Researcher: The target is a bacterial toxin 28 domain-containing protein, or possibly one domain of it: MKAANKIKYIESLLTPAQKKSIKRIDNNIQDHLTDGDFSGTKRDLEGNPVPKKGQPGKYWNHLDEMLNTYQSLNNSTRSIENSLTNPNLDKKVRVYLESKLKEANLQINKIEDLFDDYGGIQNWIKK

The starting design is a minibinder of 64 residues: DRELARLTRDKTRTIRELLRAYRRFIRAFRHGAGPGSPEGRAFRQALREYAAAQRAYKRYVASQ

Predicted complex (target, then binder):
């Protein structure tokens, strides 16, 4: 209860851009970085995609979704890193943003690990 | 070492072909093609070819 009130206060100090980046990180982790998303991506990289239940001949494309999620996380972390260059940033906001950055970077590393045997993820993300 | 050079070239060739096949497949997938499409089959074949090249490379290196 007291921790929830502290977070609510810190969130009230965030700029709209900071809120957006944090929301994208949280949504990506919750909705797109489940154990199933990782295992499905691994199956895609092994040529064994997950069939869609009740849809014969249709398959999930976890690999495409994982690459999109990876790019979204990197965009969000870059935005947070830019915010952290402000020397006048509120100290509680700085600690909060650094915690979110650490959480996102752990996921980024997990995603990159999937592609180590496939030439490295950067080869899969064309710009 | 001629064999190492050959195996390295095979790995490099097959990863390039894999990435090309992936890009074609994901474009086709976004327009309704599935894994069973010609593009999906080509992507899966490119995955198998890269895996074979990587296995051959690892076996040779382990034997040295």

What is the site like?

Modeller: On the target, it includes the stretch from D44 to P49, a loop and helix from Y59 to L67, and the region from D116 to K126. Aromatic side chains such as Y59, Y118 and W124 lie among acidic ones such as E46 and D64. All the structures and binding changes discussed here are computed predictions, not experimental observations.

Researcher: The first trial is F25H, in the binder's first helix. Is binding lost?

Modeller: No, it is predicted to be preserved. Histidine is a smaller, more polar ring than phenylalanine, but neither version can be placed reliably on the target, so there are no contacts to compare. The start remains the current lead.

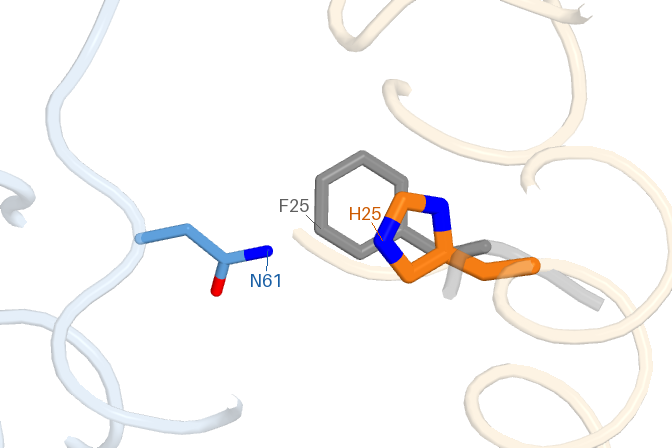
F25H is shown with target N61, with the old side chain gray, the new one orange and the target's residues blue, as in every close-up. Each close-up shows one of several predicted models, with close polar atoms joined by dashes; a bond that most other predictions lack is treated as absent in the text.

Researcher: After I26L, next door, how well does the binder bind?

Modeller: Probably about as well as before, by the prediction. The mutation moves a branch in a hydrophobic side chain, and the binder's placement stays uncertain. I26 is retained.

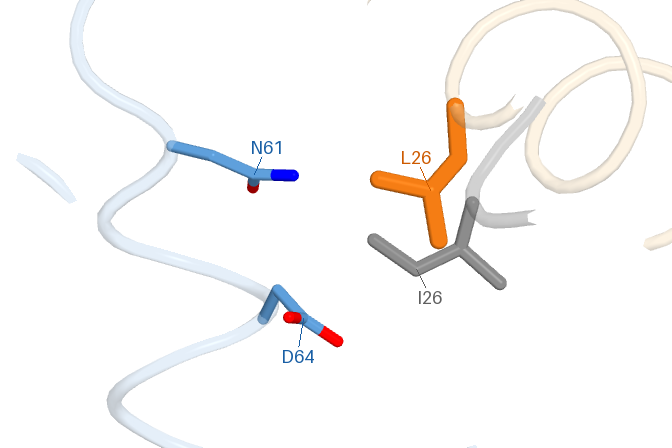
I26L is shown with target N61 and D64.

Researcher: Does binding rise after I15A, earlier in that helix?

Modeller: No, predicted binding falls. Alanine removes most of a hydrophobic side chain, which may cost useful surface, though neither version has a dependable bound structure to confirm that.

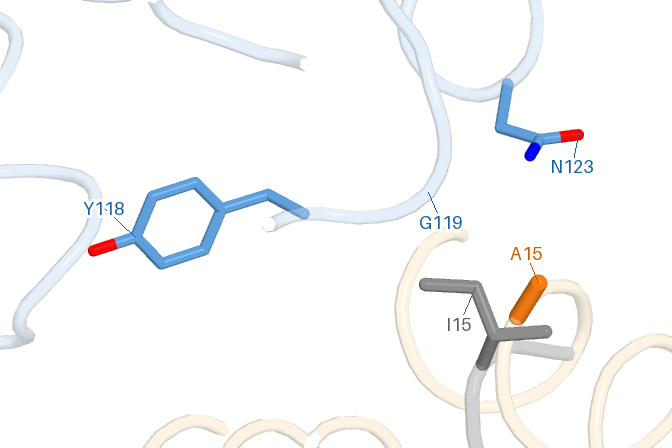
I15A is shown with target Y118, G119 and N123.

Researcher: What is the expected outcome of F29W, near the end of the first helix?

Modeller: Probably unchanged binding. Whereas the start has no clear placement, the new tryptophan is modelled against target Y59, W60 and N61. Those contacts bring no evident advantage, so F29 stays.

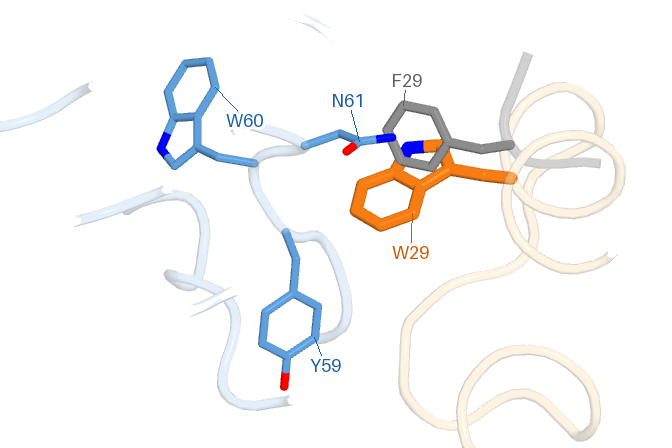
F29W is shown with target Y59, W60 and N61.

Researcher: Would F43D, in the second helix, bind better or worse than the current lead?

Modeller: Worse, according to the prediction. An aromatic ring becomes a short, negative side chain that might suit an acidic site poorly. That is only an inference, since neither version docks convincingly.

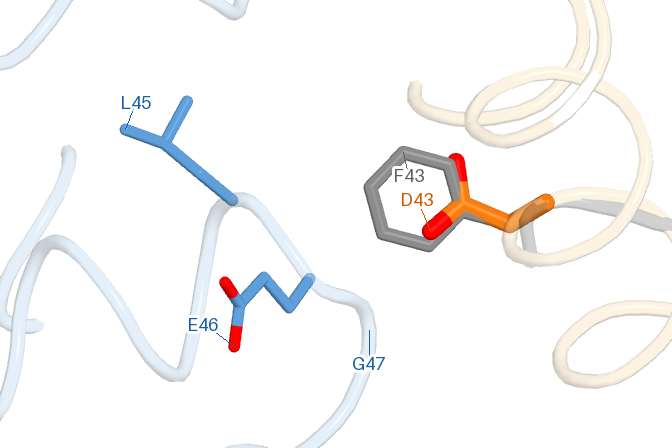
F43D is shown with target L45, E46 and G47, with the old binder laid onto the new pose.

Researcher: Is binding lost with R23Y, in the first helix?

Modeller: No, it is expected to hold at about the same level. A positive charge gives way to an aromatic ring, and the binding arrangement is unresolved either way. The mutation is not carried forward.

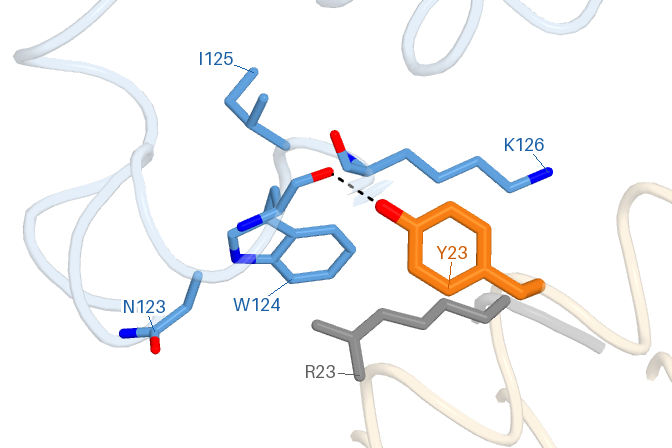
R23Y is shown with target N123, W124, I125 and K126.

Researcher: How well does the binder bind after I15R?

Modeller: Probably less well than before, the prediction says. A compact hydrophobic residue becomes long, flexible and charged, but there are no trustworthy contacts on either side of the change to explain the decline.

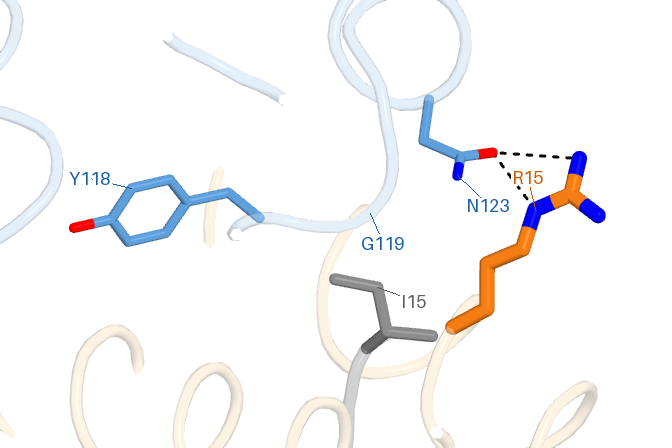
I15R is shown with target Y118, G119 and N123.

Researcher: Does binding rise after I15H?

Modeller: No, it is predicted to fall, again without a reliable placement. Alanine, arginine and histidine all do worse than isoleucine, which suggests that this position prefers a substantial aliphatic side chain. The start is still the current lead.

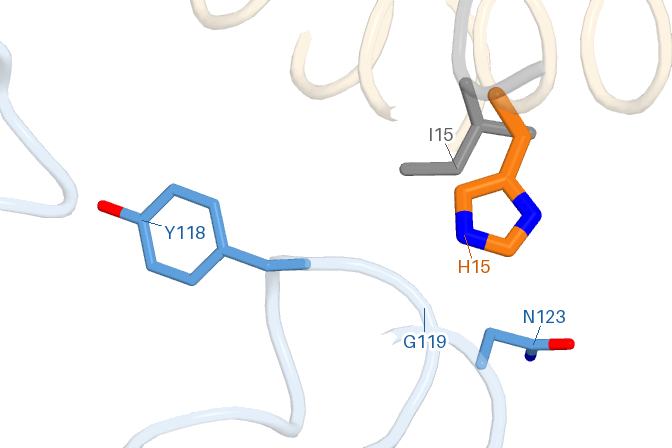
I15H is shown with target Y118, G119 and N123.

Researcher: What is the expected outcome of I26R?

Modeller: Greatly improved predicted binding. The binder, previously hard to place, now takes a defined position with its R26 against target N61. Leucine made no difference here, so arginine's reach and polar, positive tip plausibly matter beside this polar loop residue in an acidic site. This variant becomes the current lead.

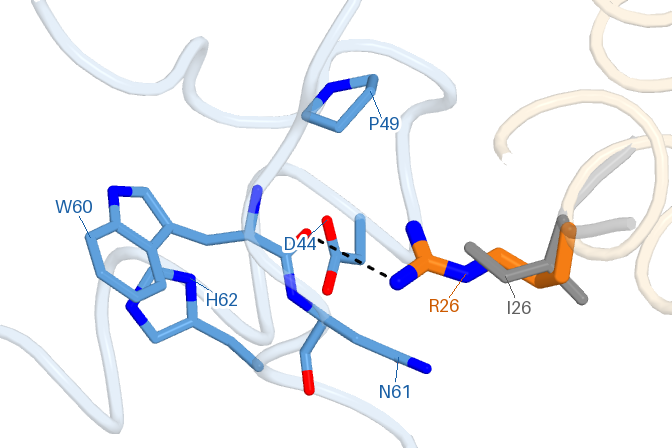
I26R is shown with target D44, P49, W60, N61 and H62, with the old binder laid onto the new pose.

Researcher: Would adding F43H make it bind better or worse?

Modeller: Better, in the prediction. Phenylalanine rests against target G47 and W124. Histidine gives up W124 but keeps G47 and forms a hydrogen bond to the backbone of target L45. Since aspartate did poorly, albeit in the starting design, the benefit may come from a ring that can hydrogen-bond rather than from polarity alone.

Elsewhere, binder Q54 gains a hydrogen bond to the backbone of target D116, binder Y22 loses one to target D64, and binder L47 leaves target L45. The current lead now carries I26R and F43H.

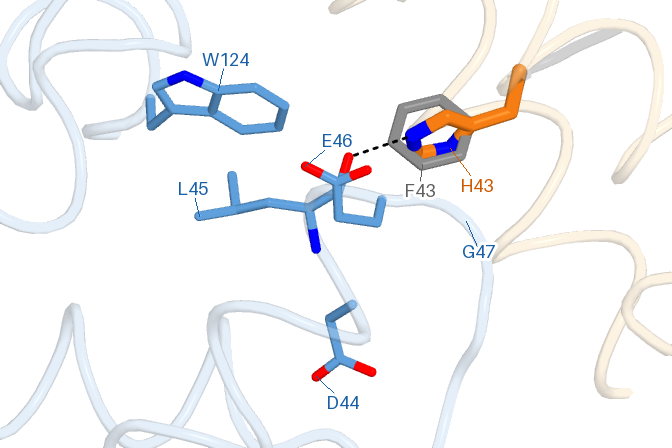
F43H is shown with target D44, L45, E46, G47 and W124.

Researcher: Is binding lost with L47F, one turn along the second helix?

Modeller: Yes, predicted binding declines sharply. Both side chains lie against target E46 and Y118. The second helix even adds contacts, from binder R44 to target G47 and from binder Y50 and Q54 to target D117. In the first helix, however, F25 loses target G47 and P49, and F29 also loses P49. The bulkier ring may tilt the binder away from that loop. L47 stays.

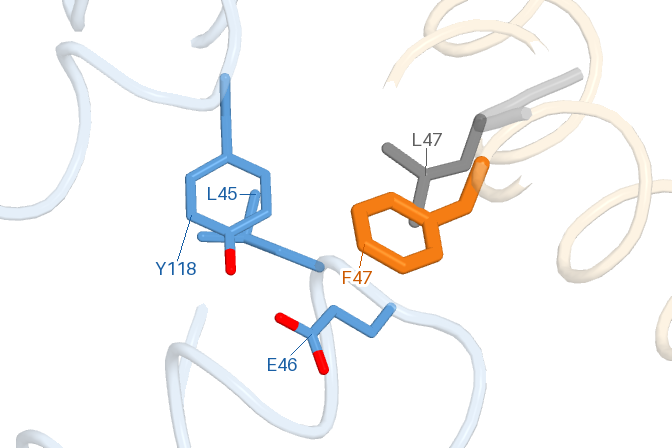
L47F is shown with target L45, E46 and Y118.

Researcher: After R44N, in the same helix, how well does it bind?

Modeller: It is expected to bind far less well. Arginine hydrogen-bonds to the backbone of target G47, whereas the shorter asparagine only grazes E46 and G47. Neighbouring binder H43 also loses its bond to target L45 and its contact with G47. Binder R26 gains a hydrogen bond to target N61, but that apparently cannot replace the hold on the backbone. R44 is kept.

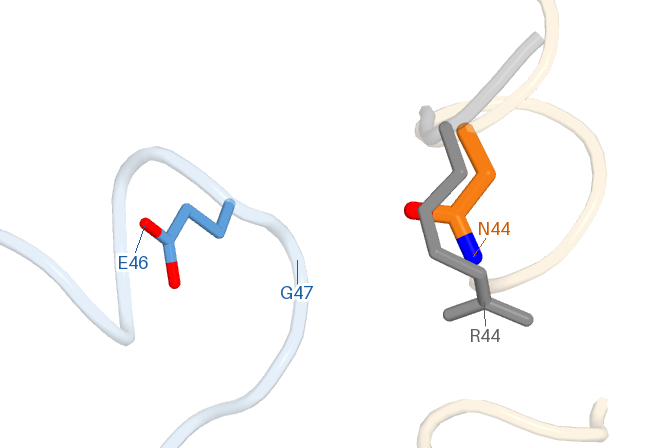
R44N is shown with target E46 and G47.

Researcher: Does binding rise after Y22N, in the first helix?

Modeller: No, computed binding falls. Tyrosine spans target L63 and W124, while asparagine reaches only W124. Binder R26 also shifts from target N61 to L63. The large ring seems to cover this hydrophobic patch in a way a small amide cannot, and the current lead is unchanged.

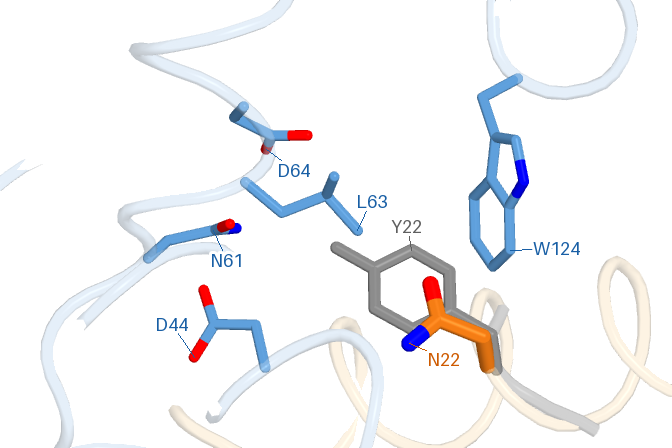
Y22N is shown with target D44, N61, L63, D64 and W124.

Researcher: What is the expected outcome of L18I, one turn earlier?

Modeller: Much diminished binding is predicted. Both isomers touch target W124, so the local contact does not explain it. The losses appear on the binder's other helix, where H43 and R44 give up their bonds to the backbone of target L45 and G47, and H43 also parts from G47. Isoleucine branches closer to the main chain and may alter how the helices sit. L18 stays.

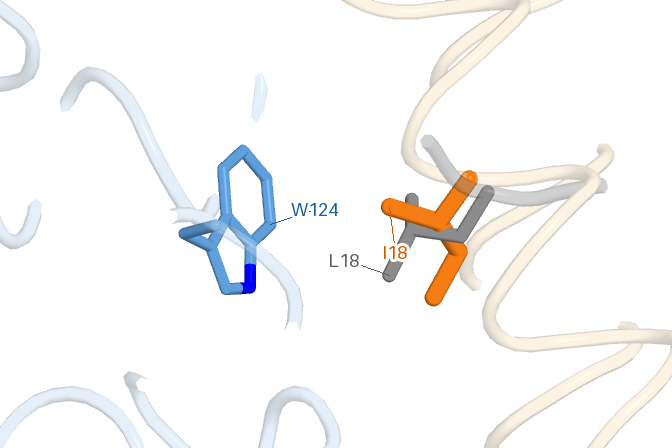
L18I is shown with target W124.

Researcher: Would the R26L variant bind better or worse than the current lead?

Modeller: Far worse, as modelled. Arginine's contact with target N61 goes, and the binder no longer has a well-defined position, even with its H43 present. This agrees with the I26L trial and suggests that a purely hydrophobic side chain cannot do arginine's job here.

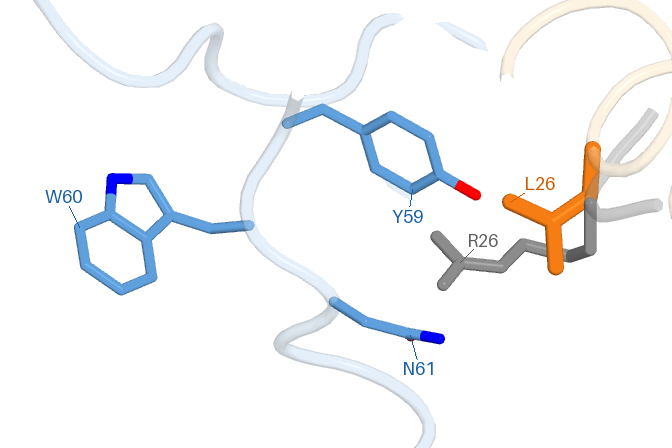
R26L is shown with target Y59, W60 and N61.

Researcher: Is binding lost with L47Y?

Modeller: Yes, a steep decline is predicted. Tyrosine keeps leucine's contacts with target E46 and Y118 and adds a hydrogen bond to E46. Binder Y22 also bonds to target D64, and binder K58 forms a salt bridge with target D117. Yet binder I15 leaves target N123, and binder F25 again loses target G47 and P49.

Both aromatic replacements therefore cost F25 the same contacts. I infer that fit matters more here than extra polar bonds. Leucine is retained.

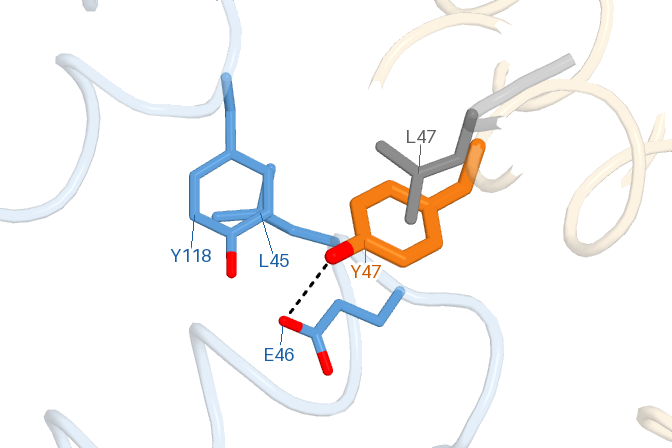
L47Y is shown with target L45, E46 and Y118.

Researcher: After L19V, in the first helix, how well does the binder bind?

Modeller: Probably better than before, going by the prediction. Leucine touches target N123 and W124, and the smaller valine keeps only W124. Meanwhile, binder I15 gains contact with W124 and binder Y22 recovers its hydrogen bond to target D64, although binder Q54 loses its bond to target D116. Trimming this side chain may let its neighbours settle more snugly. The mutation is carried forward.

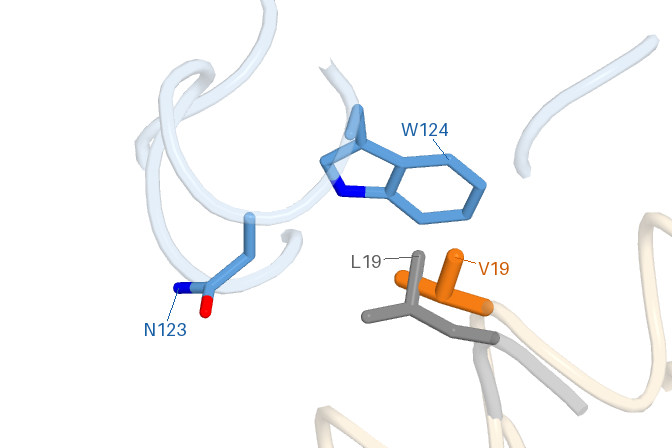
L19V is shown with target N123 and W124.

Researcher: Which variant ranks highest overall?

Modeller: The one combining L19V, I26R and F43H: DRELARLTRDKTRTIRELVRAYRRFRRAFRHGAGPGSPEGRAHRQALREYAAAQRAYKRYVASQ

It is predicted to bind far better than the start, and its interface is modelled with confidence.

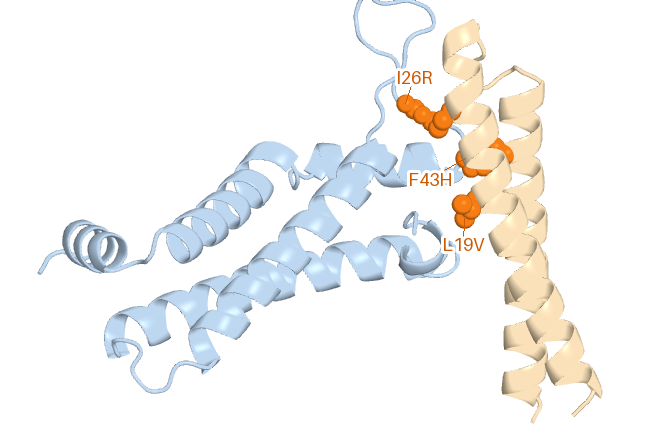
The whole final complex is shown with the target pale blue, the binder pale orange and the side chains from L19V, I26R and F43H as orange spheres.

Researcher: So what does this target want from a binder?

Modeller: On the binder's first helix, the predictions favor aliphatic side chains around target W124: isoleucine at 15, leucine at 18 and the smaller valine at 19. They favor tyrosine at 22, which covers target L63 and W124 and hydrogen-bonds to N61 and D64. Arginine is strongly preferred at 26, where in the final model it lies against target N61 and bonds to the backbone of W60.

On the second helix, they favor histidine at 43 and arginine at 44, which bond to the backbone of target L45 and G47, and leucine at 47 against target E46 and Y118.

Binder F25, F29 and P35 gather around target P49, binder R23 forms a salt bridge with target D64, and binder Y50 meets target Y118 and G119. These preferences are less certain, since the mutations at 23, 25 and 29 were neutral in the starting design, and 35 and 50 were not varied.

The predictions argue against small or polar replacements at binder position 15, isoleucine at 18, asparagine at 22 or 44, aliphatic residues at 26, aspartate at 43 and aromatic rings at 47. Overall, they favor keeping both helices seated over adding contacts in one place at the expense of another.